Scientist: The target is an EthD domain-containing protein from Pseudomonadota, and its site spans helices and strands.

Target sequence: MNTVRPCEPSSLPPNPPFFEPLFDPDWRPPVSTPKTYVKRLGILRCKDGMSHQEFTEHWLKRHAALCLKLPGLRRYSVNLVDRARFPHFDYDGFSELWFDSEEALVSSLSSPEGKTLLADLPNFAKDVSPIISVEHQMLWP

Starting minibinder: MPIFEMLSREEKLERIRKLVEMFKKRKGRKPTPKELIREAILNLGGVSDMEDLEELVKEVLNS

Colleague: The site includes a strand around target V128, helical surfaces around V106 and L118, and the charged R40, E102 and E103. All structures and binding changes here are computed, not measured. Each mutant is compared with the baseline, the best design so far.

Scientist: What about N43H with G46A? Binder N43, in helix 2, grazes target P130, and loop residue G46 grazes target L118, L121 and V128.

Colleague: Predicted affinity falls sharply. No reliable binding pose emerges, so contacts cannot tell us why.

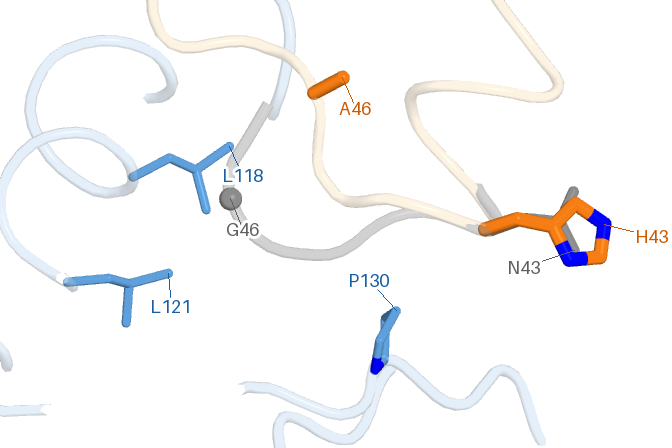
N43H and G46A are overlaid on the baseline pose near target L118, L121 and P130, with old side chains gray, new ones orange and target residues blue. Dashes in these pictures mark polar contacts in a single prediction; the discussion ignores those that don't recur across predictions.

Scientist: And M1G with E5I, in the binder's N-terminal loop? M1 rests against target P130 and shares a backbone hydrogen bond with target V128, while E5 has no stable contact.

Colleague: The predicted effect is positive, making this the baseline. G1 keeps that bond and adds one to target S129, I5 meets target P122, and binder L42 reaches target E102. Either the extra bond or the nonpolar packing could explain the gain.

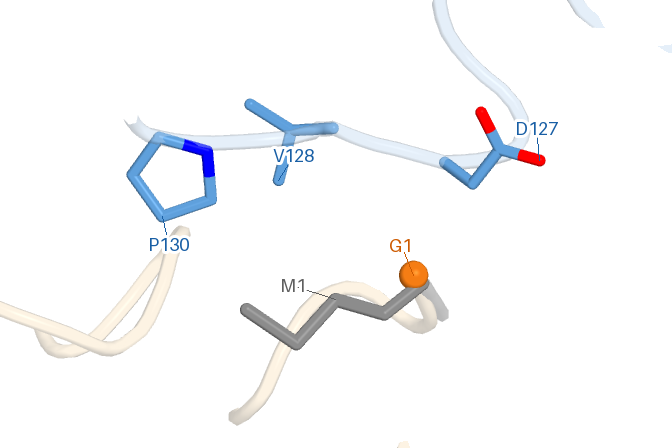
M1G is shown beside target D127, V128 and P130.

Scientist: What about I5V, R38M and G46A? I5 touches target P122, R38 in helix 2 forms salt bridges with target E102 and E103, and G46 makes only glancing contacts.

Colleague: They are expected to hurt badly. M38 touches target V106, V5 only brushes the target, and A46 has no stable contact. Losing the charge pairs probably matters, though the replacements are not separated.

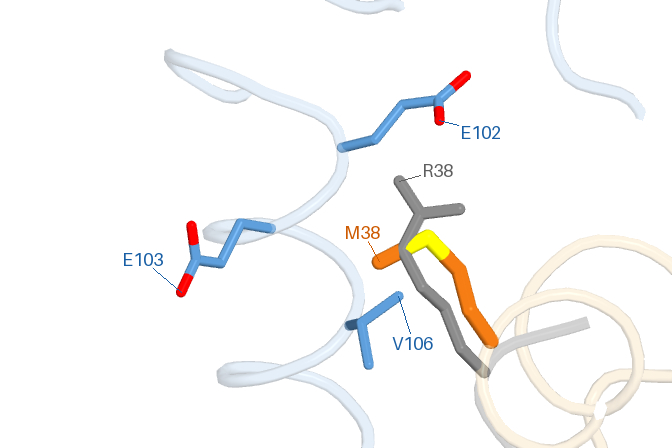
R38M is shown with target E102, E103 and V106.

Scientist: How about G1V with V47W? G1 bonds to target V128 and S129, while loop residue V47 skims target L118.

Colleague: The predicted effect is strongly negative. W47 lies against target L109 and L118, but V1 loses the S129 bond. That loss, or the strain of fitting tryptophan, may outweigh the added packing.

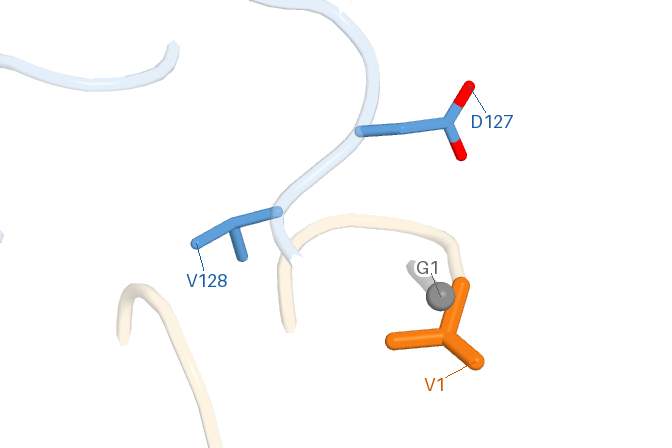
G1V appears beside target D127 and V128.

Scientist: And I41K with N43D, in helix 2? I41 contacts target V106 and L109, and its backbone bonds to target R40. N43 grazes target R40 and P130.

Colleague: Predicted affinity falls steeply, with no dependable pose. Lysine's charge plausibly suits that nonpolar patch poorly, but D43 may contribute.

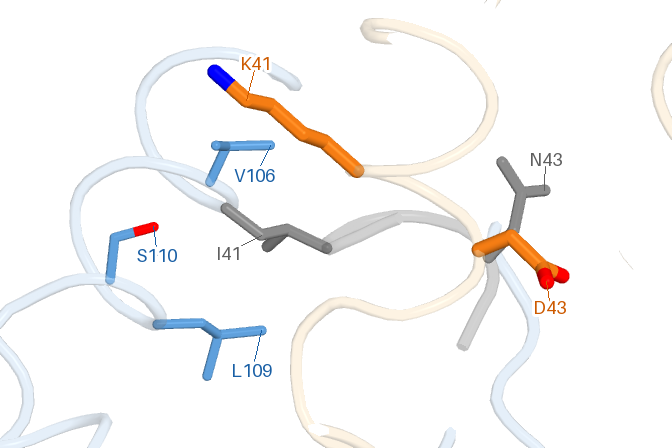
I41K and N43D are shown with target V106, L109 and S110.

Scientist: What do L42Y and L44I do? Both leucines bond to target R40 through their backbones, and L42, in helix 2, also contacts target E102, V106 and I132.

Colleague: They are expected to hurt greatly. The pose is uncertain, so crowding by tyrosine or loop distortion by isoleucine is only a guess.

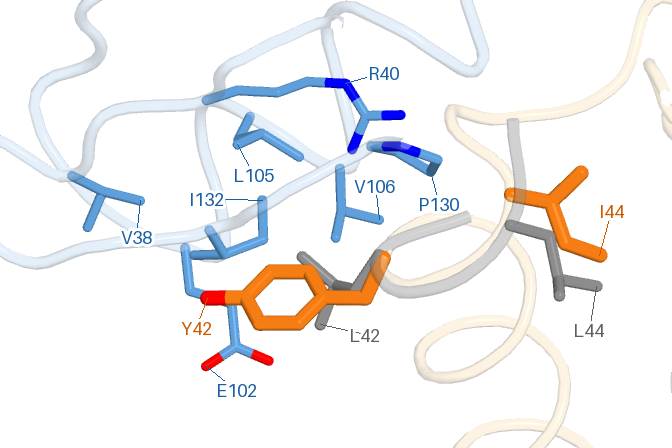
L42Y and L44I appear near target R40, V106, P130 and I132.

Scientist: What about G1M with I3L? G1 has its two hydrogen bonds, and I3 nestles among target L121, P122 and A125 through V128.

Colleague: Predicted affinity falls. M1 trades the bond to target S129 for contact with P130, and L3 loses target A125. Isoleucine's shape may fit better, although either replacement could be responsible.

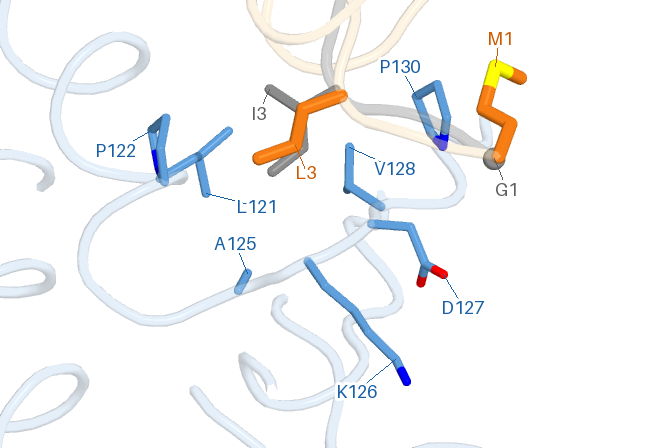
G1M and I3L are shown with target L121, P122, A125, V128 and P130.

Scientist: And I41M with L42M, where both old side chains lean on target V106 and both backbones bond to target R40?

Colleague: This mutant has a large negative predicted effect. M41 keeps its contacts and adds target S110, but M42 loses V106 and the R40 bond. Being nonpolar seems insufficient without the matching shape.

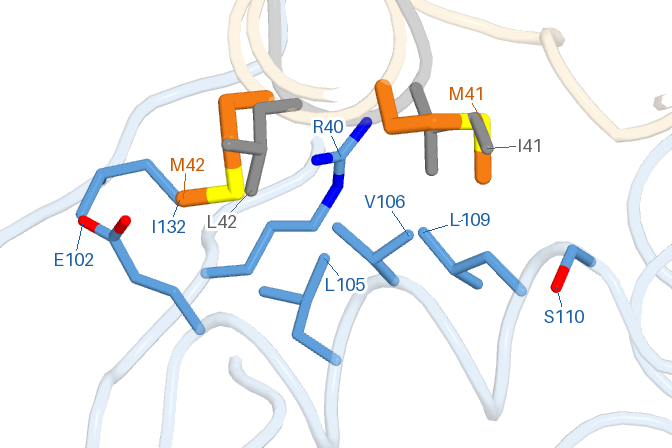
I41M and L42M appear with target R40, V106, L109, S110 and I132.

Scientist: How does V47I with M50D fare? V47 skims target L118, and M50, in helix 3, rests on target S110.

Colleague: It is expected to hurt. I47 still skims L118, while D50 leaves S110 and only brushes target K115. Apparently no firm charge pair makes up for the lost packing.

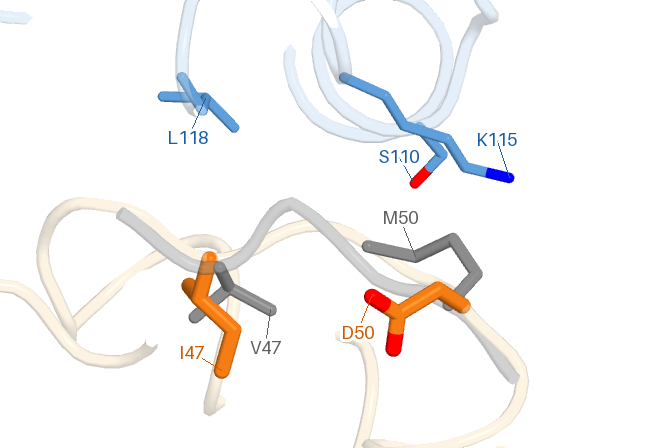
V47I and M50D are shown with target S110, K115 and L118.

Scientist: What about I3Y, L44F and G46D? I3 sits between target L121 and V128, loop residue L44 bonds to target R40, and G46 lies near target L118.

Colleague: Predicted affinity falls a long way, and no pose is trustworthy. Two bulky rings and a charge near nonpolar residues are all possible causes.

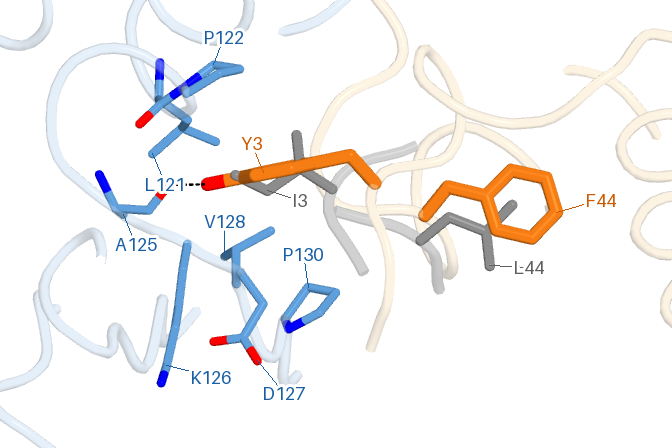
I3Y and L44F appear near target L121, P122, V128 and P130.

Scientist: And I3V with L44Y, starting from those same contacts?

Colleague: The predicted effect is again strongly negative. The binder shifts, with V3 taking over G1's bond to target V128, and binder positions 41 and 44 lose their bonds to target R40 while G45 gains one. One or both original side chains may help seat the binder.

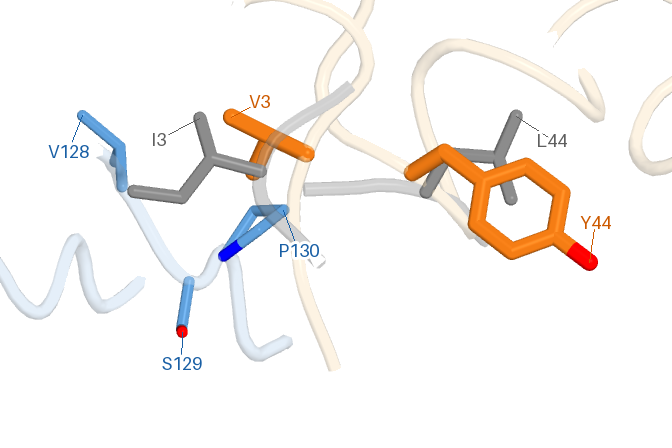
I3V and L44Y are shown near target V128, S129 and P130, with the old binder overlaid on the new pose.

Scientist: What of L44A with M50H? L44 bonds to target R40, and M50 touches target S110.

Colleague: They are expected to hurt considerably. A44 loses the bond, H50 contacts target K115 instead of S110, and binder G1 loses its bond to target S129. Leucine may help position the loop's backbone.

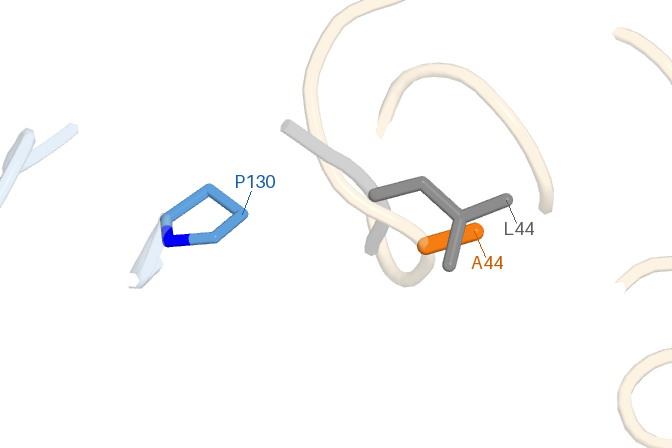
L44A appears beside target P130.

Scientist: And M22E with V47A? M22, in helix 1, has no stable target contact, and V47 skims target L118.

Colleague: Predicted affinity rises, and this becomes the baseline. Neither replacement adds a contact itself, but binder S48 bonds to the backbone of target G114, and binder D49 forms a salt bridge with target K115. These may outweigh S48 losing K115 and binder L44 losing its bond to target R40.

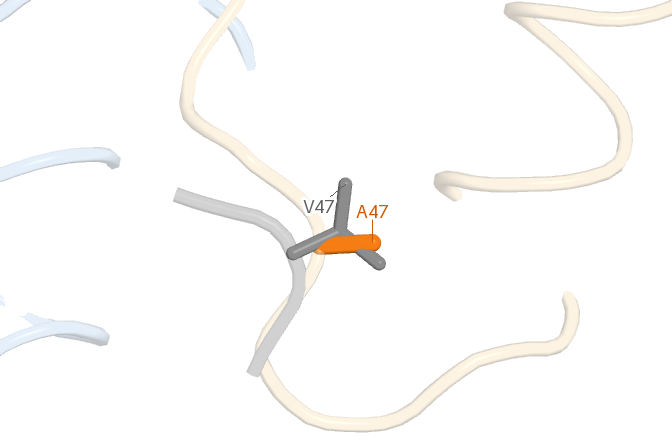
V47A is shown with no target residue near enough to draw.

Scientist: What about A47V, S48A and D52E? A47 skims target L118, loop residue S48 contacts L118 and bonds to target G114, and D52, in helix 3, has no stable contact.

Colleague: The predicted effect is positive, so all three enter the baseline. A48 fits against target K115, L118 and A119, and binder L44 regains its bond to target R40, though the G114 bond and binder D49's salt bridge disappear. A small methyl group may suit this helical surface, but its contribution is not isolated.

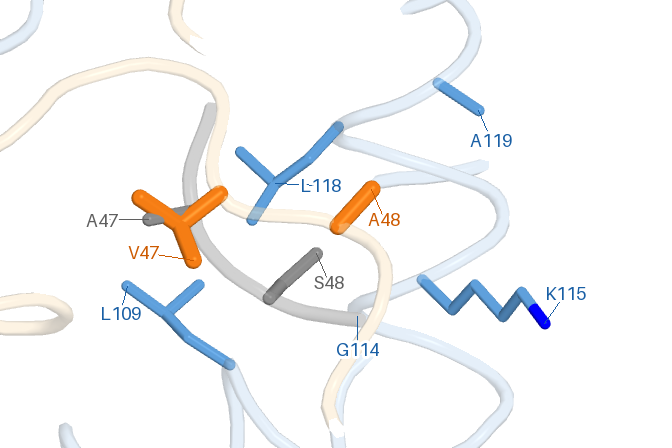
S48A and A47V appear with target G114, K115, L118 and A119.

Scientist: How about L44V, G46S and A48L? L44 bonds to target R40, G46 makes glancing contacts, and A48 touches target K115, L118 and A119.

Colleague: Predicted affinity falls sharply. V44 loses the bond, S46 still only grazes the target, L48 loses K115, and binder M50 leaves target S110. The loop probably fits less well.

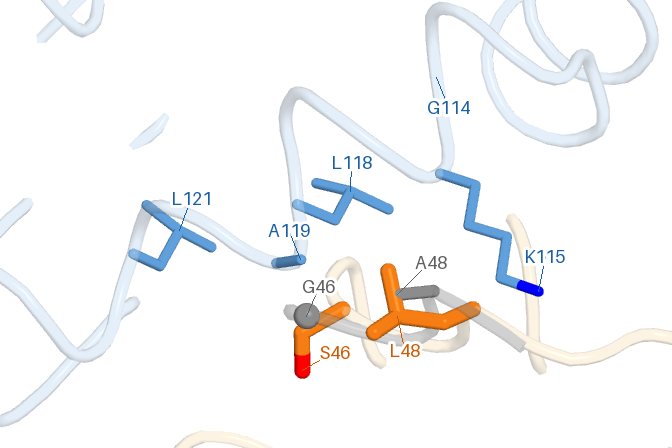
A48L and G46S are shown with target K115, L118, A119 and L121.

Scientist: And L42I with L44F? Both backbones bond to target R40, and L42 contacts target V106 and I132.

Colleague: The pair is expected to hurt badly. I42 keeps that packing, but binder positions 41, 42 and 44 all lose their R40 bonds. This suggests that packing cannot substitute for backbone placement.

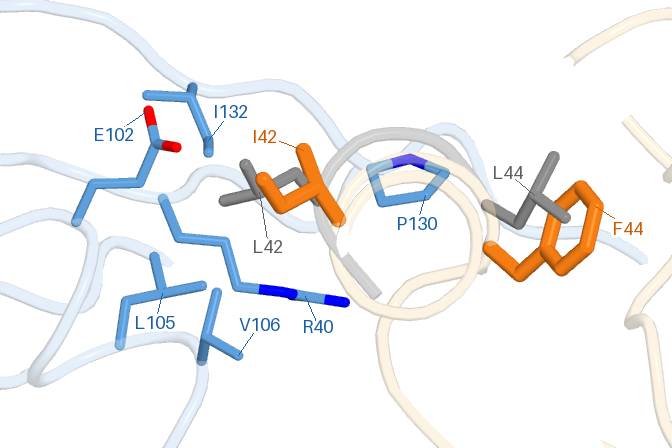
L42I and L44F appear with target R40, V106, P130 and I132.

Scientist: What about G1M, R15K and A48H? G1 bonds to target V128 and S129, R15 in helix 1 has no stable contact, and A48 touches target K115, L118 and A119.

Colleague: The predicted effect is negative. H48 keeps those partners and K15 gains none, but M1 loses the S129 bond and binder L44 its bond to target R40. Those losses may explain it.

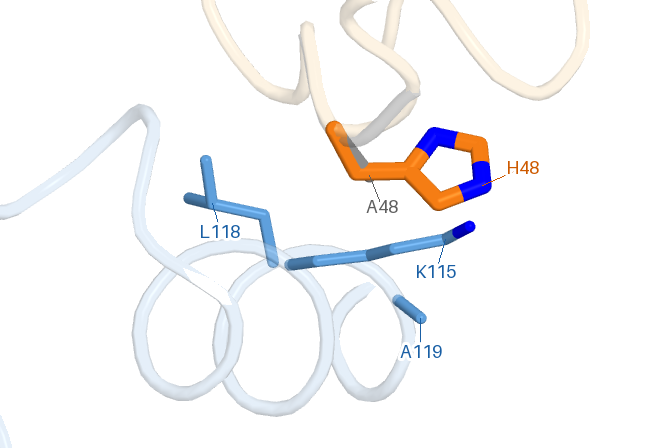
A48H is shown beside target K115, L118 and A119.

Scientist: And G1R with G46I? G1 has the same two bonds, and G46 grazes target L118, L121 and V128.

Colleague: Predicted affinity falls steeply, and no reliable pose remains. Either position may need glycine's small size or backbone freedom.

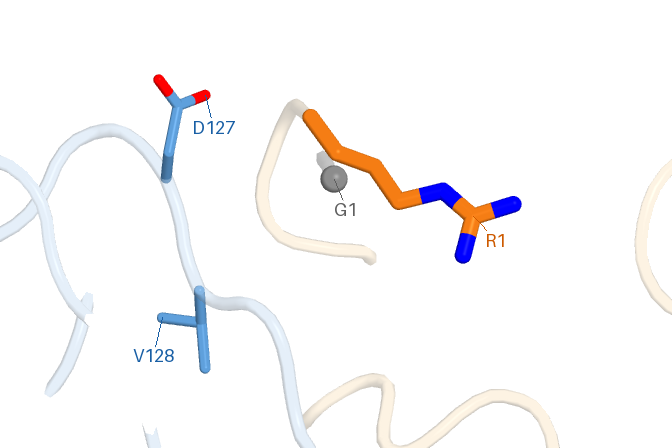
G1R appears beside target D127 and V128.

Scientist: Which design is best overall?

Colleague: The one carrying M1G, E5I, M22E, S48A and D52E, with predicted affinity far above the start: GPIFIMLSREEKLERIRKLVEEFKKRKGRKPTPKELIREAILNLGGVADMEELEELVKEVLNS

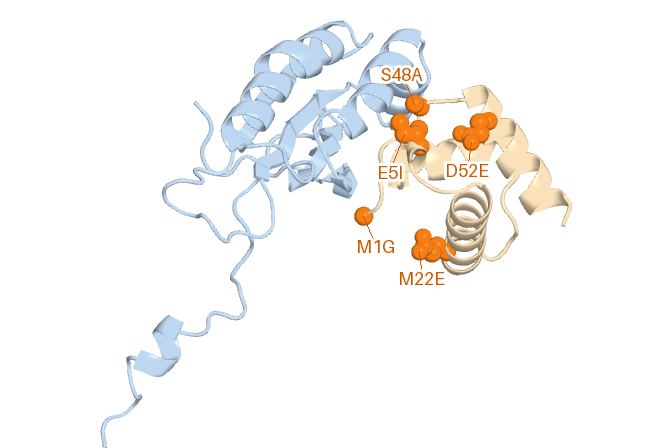
The final complex shows the target in pale blue, the binder in pale orange and side chains differing from the start as orange spheres.

Scientist: So what does this target want from a binder?

Colleague: The predictions favor glycine at binder position 1, bonding to target V128 and S129, with nonpolar I3, I5 and M6 around target P122. In helix 2, they favor positively charged R38 facing target E102 and E103, and branched, nonpolar I41 and L42 against target V106, L109 and I132. The backbones of binder I41, L42 and L44 hold target R40, while small A48 meets the helix around target L118 and M50 rests on target S110.

They disfavor charge at binder position 41, other shapes at 3 and 42, and replacing L44 or G46, even though their side chains offer little direct contact. Every mutant combines replacements, so these preferences for single positions remain inferences.